# Mutations in a nanobody directed at ribosomal protein S8

The target was 30S ribosomal protein S8 from Nanoarchaeota, a component of the small ribosomal subunit. Its site consisted mostly of loops, with contributions from helix and strand residues.

Target sequence: MVDIINDFFSHATNCINVGKREVEFNYYNKLLLNILEKLKEYKFVEEYKTEGKKIIARFSEYFNFGKAIHPRYPVSYKELEKYEKRYLPASGFGILLVSTNKGIKTNEECKREKIGGVLVAVVY

Starting nanobody (VHH): EVQLVESGGGVVQPGGSLRLSCVASRITLRGRNIAWYRQTPGNQRDWLATILGNGEEYYADSVKGRFTVSRDNAKNTVYLQMNSLRPEDTALYYCRDVSDDYWGQGTLVTVSS

Modelled complex:
């Protein structure tokens, strides 16, 4: 099974590394769209749109890196600090994305709302 | 007190199947994120599968294609269907409410000829 989230972030990071901020990707699913909407809310993504089976996303200058997290471990909001230390470059820098029963949430949203879910990505 | 109770464990031959159940008391499982783990003696618990309250399912690579998680809200129950069982699947199996970190006491599965 292809991991669309991992493939997307790998492609996006490669594009950013060569100076391209507009990223085209030939496949998407609902999880990816929900992640992009959260990244837009957090100003990592300026805009995105779909054209048929293709997605086009424009990343802001605040986006440096994204990576899918595997395995997709279930995490309690109480456990998030250890994953923040593992994946984020510094305290308070970047976000972890968690897929929850209430949609995609960041690590800070999960702690505030006291909800857990499945750890899916890191972006900074 | 909130209680999760696993059941359905037992002895089965290699290649066989079992369905585990996770039933809750004092909470409704509808809308909750429930995960399955297993543990062998002397080792930490290994994550196997998760079903989110919105129906999304996630599986560890070691069980993908063999195990299926599901939910029956009318029975306040989450299931783990285990197919094509192998001796290395022998373990104590637990369910967990992920957000509030409630755990059951486990149900033993033994796969042996």

All structures and binding effects were computed, not measured. Numbering is sequential along each chain.

The site lay in target segments P71–E79, S99–N101 and K114–V118. Each step mutated the reference, meaning the best design so far, and mutations were carried forward only when they improved on it.

## Step 1: V98I + S99N

With V98I + S99N, the modelled complex seemed far more loosely bound. In CDR3, V98 had rested against target P74 and V75, while binder S99 had touched target I115 and hydrogen-bonded to target S76 and G116. The variant could not be placed reliably, leaving the cause unresolved.

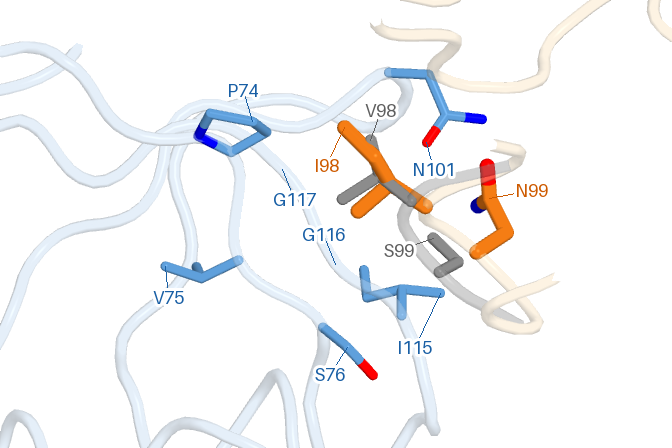
V98I + S99N overlaid on the earlier pose near target P74, V75 and G116, with old side chains gray, new ones orange and target residues blue. Each close-up shows one of several predicted models, with close polar atoms joined by dashes; a bond that most other predictions lack is treated as absent in the text.

## Step 2: N33Y + T50Q + S99N

With N33Y + T50Q + S99N, the binder was predicted to bind more avidly, and it became the reference. In CDR1, N33 had hydrogen-bonded to target N101 and G116. Y33 instead lay across target S99, T100, N101, G117 and V118, bonding to S99 and the T100 backbone. In CDR2, Q50 exchanged threonine's contact with target V118 for packing against P74 and a hydrogen bond to the R72 backbone. N99 gave up target S76 and I115 but bonded to N101 and the G116 backbone.

Elsewhere, binder E56 gained a salt bridge and Y58 a hydrogen bond to target R72, while binder G31 lost its bond to target N101. Plausibly the tyrosine covered more surface while N99 took over the polar role of N33, although no mutation was isolated.

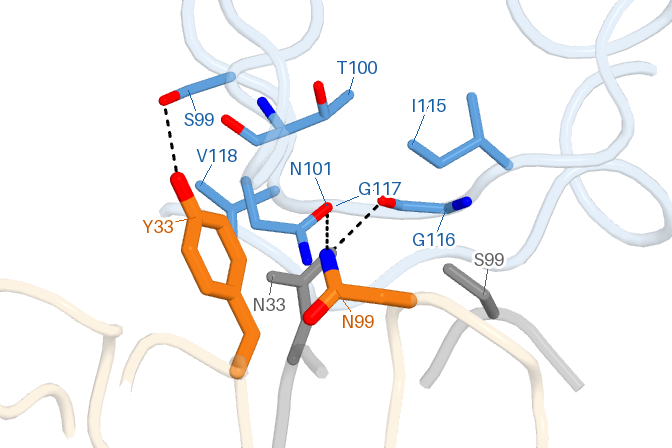
N33Y and S99N beside target S99–N101 and I115–V118.

## Step 3: Y58F + D101L

The Y58F + D101L variant was predicted to engage the target far less strongly than the reference did. Phenylalanine removed the CDR2 hydroxyl available to target R72, and leucine replaced a CDR3 aspartate lying against target S76. No dependable pose emerged to distinguish these losses of polarity.

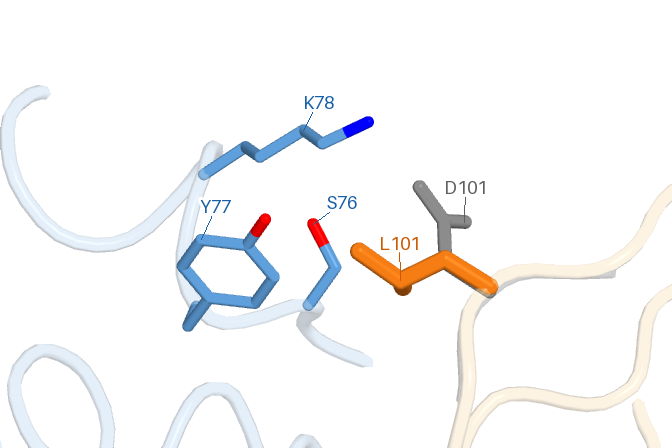
D101L overlaid on the earlier pose beside target S76, Y77 and K78.

## Step 4: Y33L + D101Y

Predicted affinity after Y33L + D101Y was greatly reduced. Leucine could not reproduce the hydrogen bonds from Y33 to target S99 and T100, and tyrosine put a bulky neutral ring in place of the aspartate beside target S76. Either could have been responsible, as the new contacts were uncertain.

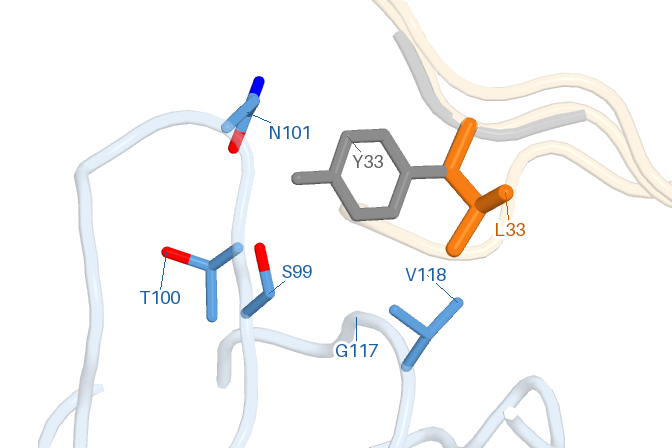
Y33L on the earlier pose near target S99, T100 and V118.

## Step 5: E56A + R96D

After E56A + R96D, the binder was expected to bind far more loosely. E56 in CDR2 had formed a salt bridge with target R72, and R96 in CDR3 with target E79. Alanine removed the first charge and aspartate reversed the second, possibly repelling E79, though no reliable structure showed this.

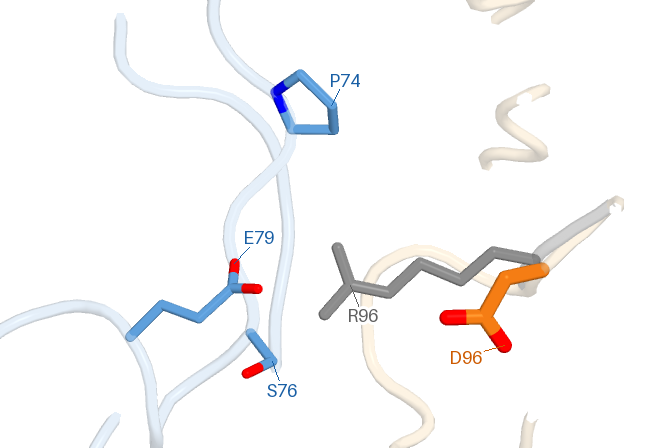
R96D on the earlier pose near target P74, S76 and E79.

## Step 6: Y33Q + Y58P

The computed effect of Y33Q + Y58P was strongly unfavorable for binding, with no settled pose. Glutamine kept hydrogen-bonding ability but lacked the flat ring that had covered target G117 and V118. Proline removed the ring lying against target R72 and may also have distorted the CDR2 backbone.

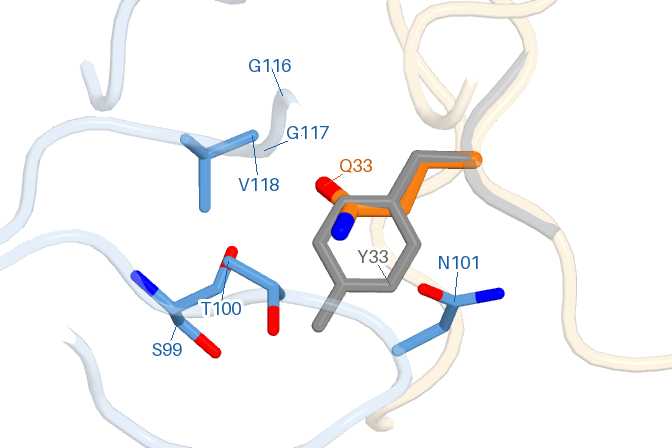
Y33Q on the earlier pose among target S99–N101 and G116–V118.

## Step 7: Y33N + D101L

With Y33N + D101L, the predicted complex seemed much more loosely bound, and its geometry was unclear. Restoring the original asparagine presumably sacrificed the broad contact of Y33 around target T100 and V118, but the accompanying leucine beside target S76 prevented a separate reading.

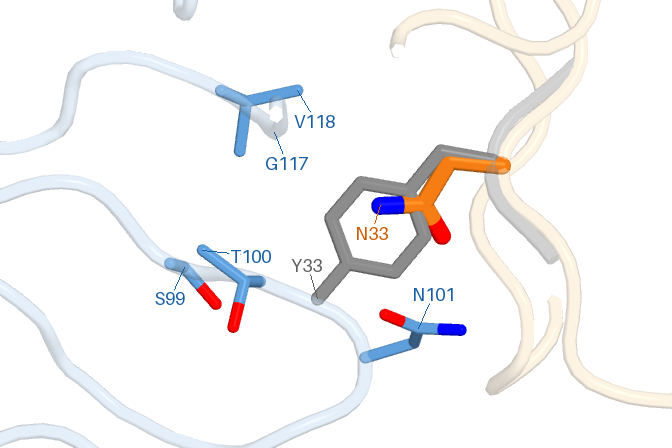
Y33N on the earlier pose near target S99, N101 and V118.

## Step 8: R96F + N99L

With R96F + N99L, the binder was predicted to bind far less avidly. Both mutations put hydrophobic groups at polar CDR3 contacts. Phenylalanine could not pair with target E79, and the leucine side chain could not hydrogen-bond to target N101 or G116. No convincing alternative arrangement appeared.

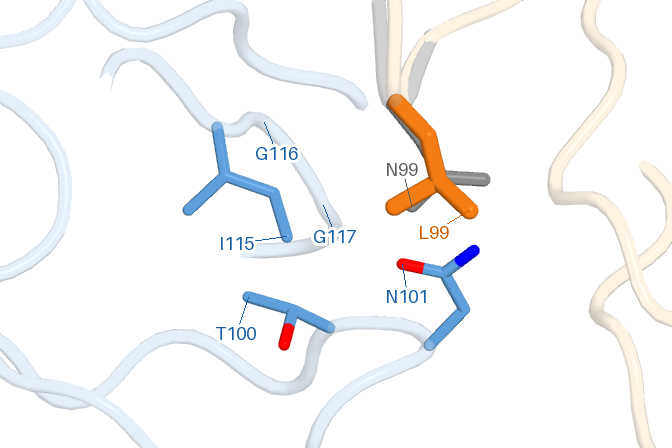
N99L on the earlier pose beside target N101 and G116.

## Step 9: D101L

The D101L variant engaged the target far less strongly in the prediction than the reference did, and had no reliable pose. This mutation was thus damaging alone and could have sufficed to explain steps 3 and 7. The modest contact of D101 with target S76 hardly accounted for so large an effect; lost attraction to nearby target K78 was one possibility.

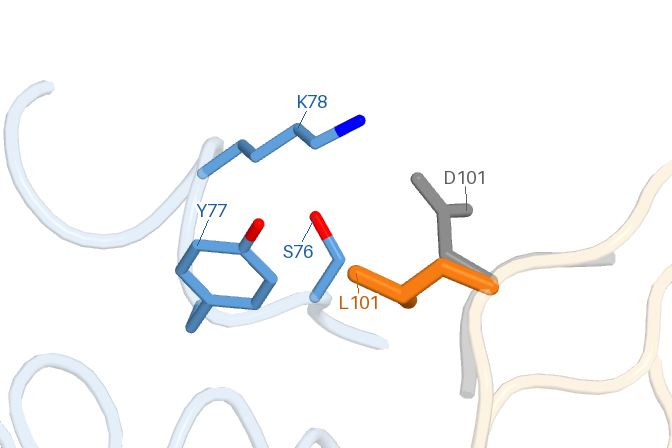
D101L alone, overlaid on the earlier pose near target S76–K78.

## Step 10: Y58Q + V98H

Computed affinity after Y58Q + V98H fell sharply. Glutamine removed the aromatic surface against target R72, while histidine introduced a larger, more polar group where V98 had fitted against target P74, V75 and G117. Crowding was plausible, but the variant's placement was too uncertain to tell.

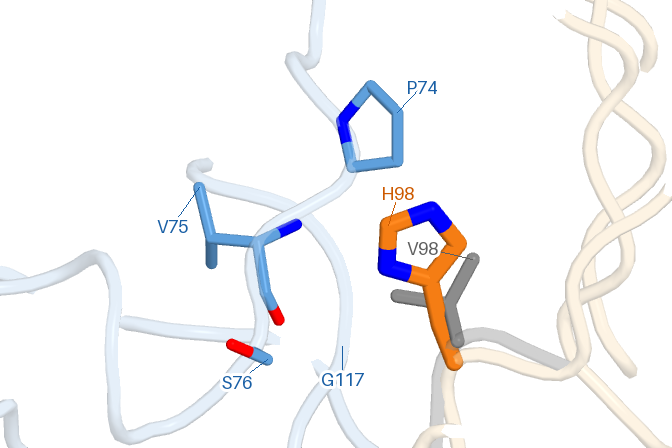
V98H on the earlier pose near target P74, V75 and G117.

## Step 11: R32K

After R32K, the binder was expected to bind more tightly, and the mutation entered the reference. This CDR1 position kept its positive charge and only grazed target N101 with either side chain. The salt bridge from binder E56 to target R72 disappeared, so the contacts did not explain the gain.

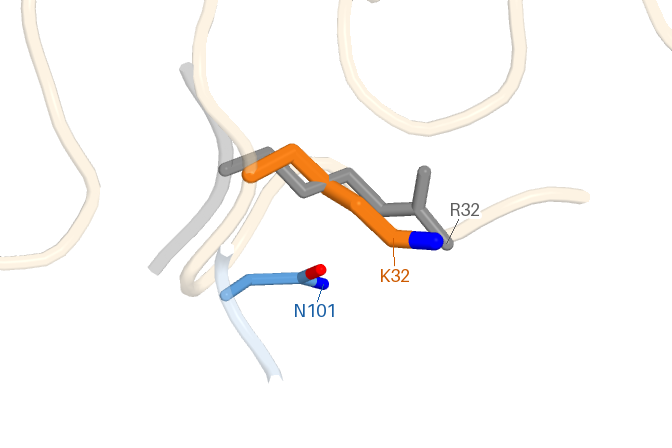
R32K near target N101.

## Step 12: G31N + Y33N + V98I

G31N + Y33N + V98I was strongly unfavorable for predicted binding and yielded no trustworthy pose. G31 in CDR1 had scarcely reached target N101, whereas Y33 and V98 had both been well packed, sharing target G117. Losing the ring or enlarging the valine therefore seemed the likelier cause.

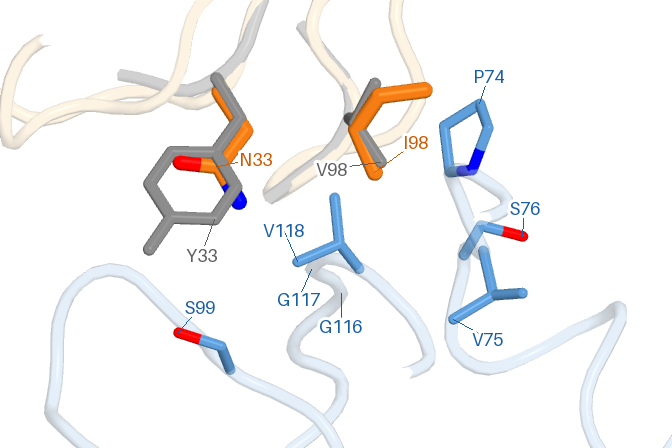
V98I and Y33N near target P74, V75, S99 and G116–V118.

## Step 13: K32H + R96N

With K32H + R96N, the modelled complex seemed far more loosely bound. K32 had been peripheral, but R96 in this reference hydrogen-bonded to target S76 and paired with target E79. A short, neutral asparagine probably could not replace it, although the new contacts were undetermined.

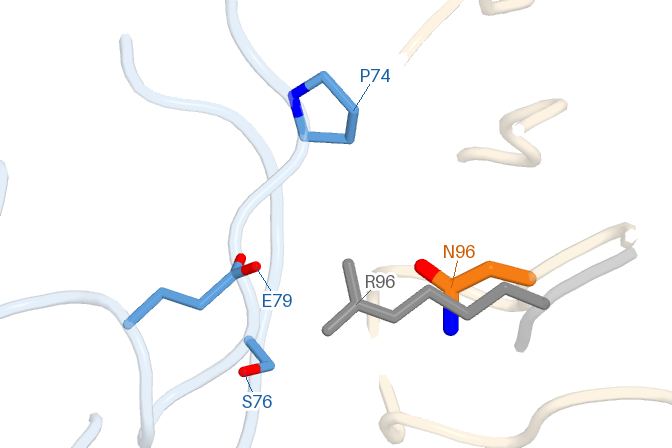
R96N beside target P74, S76 and E79.

## Step 14: Y58W + N99S

With Y58W + N99S, the binder was predicted to bind less avidly. Tryptophan lay against target R72 as tyrosine had. Serine preserved the main-chain hydrogen bond with target G116 but lost the asparagine's further bonding to G116 and its contact with target N101. This suggested that side-chain reach mattered at binder position 99, without excluding a cost from tryptophan.

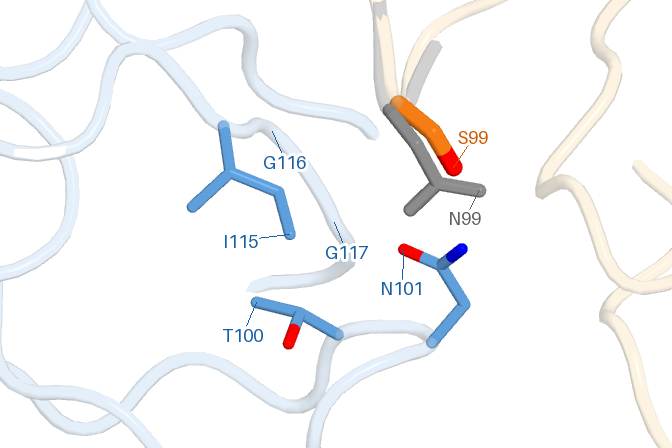
N99S near target N101 and G116.

## Step 15: Y33H + N99A + D101N

The Y33H + N99A + D101N variant was computed to engage the target far less strongly than the reference did, without a clear pose. Histidine offered less reach toward target S99, and alanine removed the amide facing target N101. D101N kept a similar shape but removed the charge that, in this reference, formed a salt bridge with target K78. Any of these could have contributed.

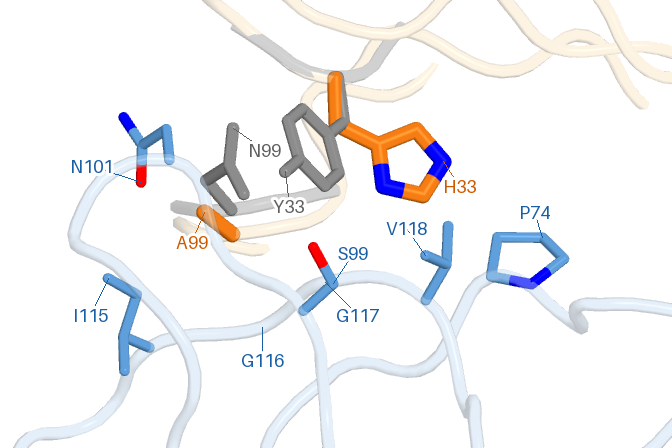
Y33H and N99A on the earlier pose near target S99, N101 and G116.

## Step 16: G31N + Y58H

Predicted affinity after G31N + Y58H improved, and both mutations were retained. N31 only brushed target N101, as glycine had, and H58 kept a ring against target R72. Tyrosine was evidently not required at position 58, but the unchanged contacts did not reveal which mutation helped or why.

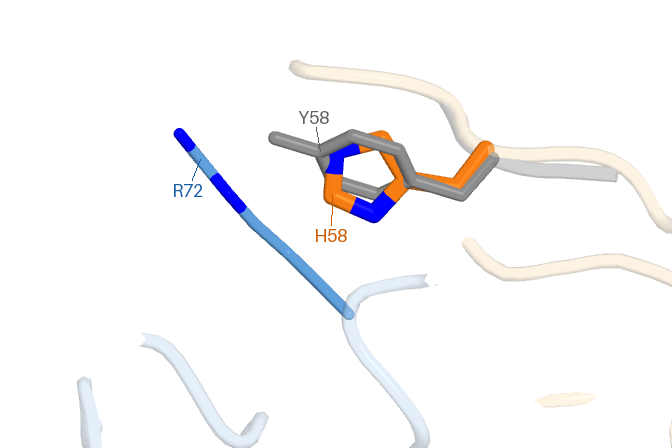
Y58H against target R72.

## Step 17: R30S + N54D

After R30S + N54D, the binder was expected to bind more tightly, and it became the reference. Neither position 30 in CDR1 nor position 54 in CDR2 contacted the target consistently, before or after. Both mutations made the binder more negative, which might suit a site bearing target R72, K78 and K114, but no direct contact accounted for the gain.

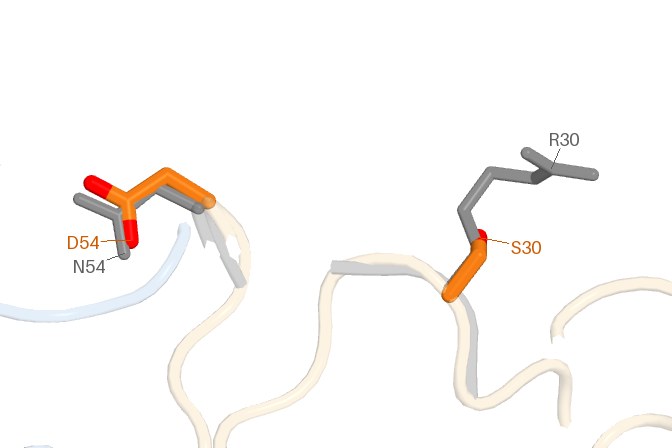
R30S + N54D, with no target residue close enough to be drawn.

## Step 18: Y33V + N99K

The computed effect of Y33V + N99K was strongly unfavorable for binding, and the binder could not be positioned with confidence. Valine lacked the ring and hydroxyl that had engaged target S99–N101, while lysine put a long, charged chain where a compact amide had bonded to target N101 and G116. Both probably disrupted the same patch.

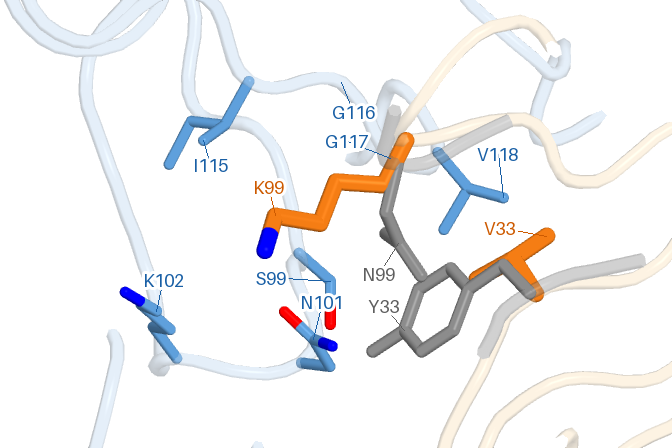
N99K and Y33V near target S99, N101, K102 and G116.

## The resulting design

The best design came from step 17 and carried R30S + G31N + R32K + N33Y + T50Q + N54D + Y58H + S99N. It was predicted to bind far better than the starting nanobody, with a confidently modelled interface in which binder E56 again paired with target R72.

Final sequence: EVQLVESGGGVVQPGGSLRLSCVASRITLSNKYIAWYRQTPGNQRDWLAQILGDGEEHYADSVKGRFTVSRDNAKNTVYLQMNSLRPEDTALYYCRDVNDDYWGQGTLVTVSS

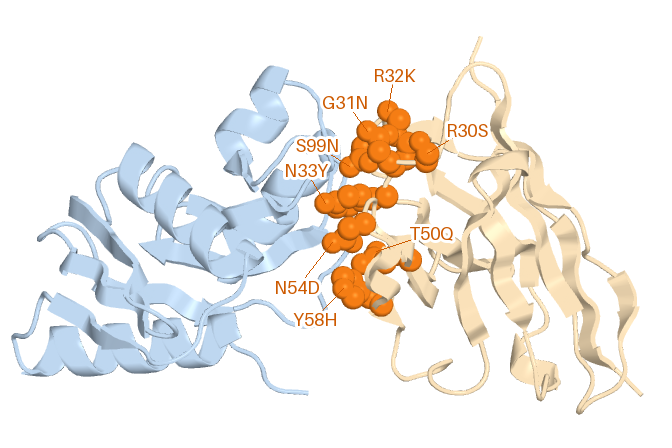
The whole final complex, with the target pale blue, the binder pale orange and side chains that differ from the start as orange spheres.

## What the predictions favored at this site

The predictions favored a tyrosine at binder position 33, spanning target S99–N101 and G117–V118, beside an asparagine at binder position 99 that bonded to target N101 and the G116 backbone. Around target P74, they favored close packing by binder A35, W47, Q50 and a compact V98, with Q50 also bonding to the target R72 backbone. They also favored complementary charges at the helix, with binder R96 facing target E79 and binder D101 facing target K78. A histidine or tyrosine ring at binder position 58 suited target R72, whereas the E56 salt bridge appeared dispensable.

The clearest mutation to avoid was D101L, which was tested alone. Every variant replacing binder Y33, R96, V98 or N99 also lost predicted affinity, although each carried several mutations. Once those central residues were in place, predicted gains came from conservative or peripheral mutations that left them intact.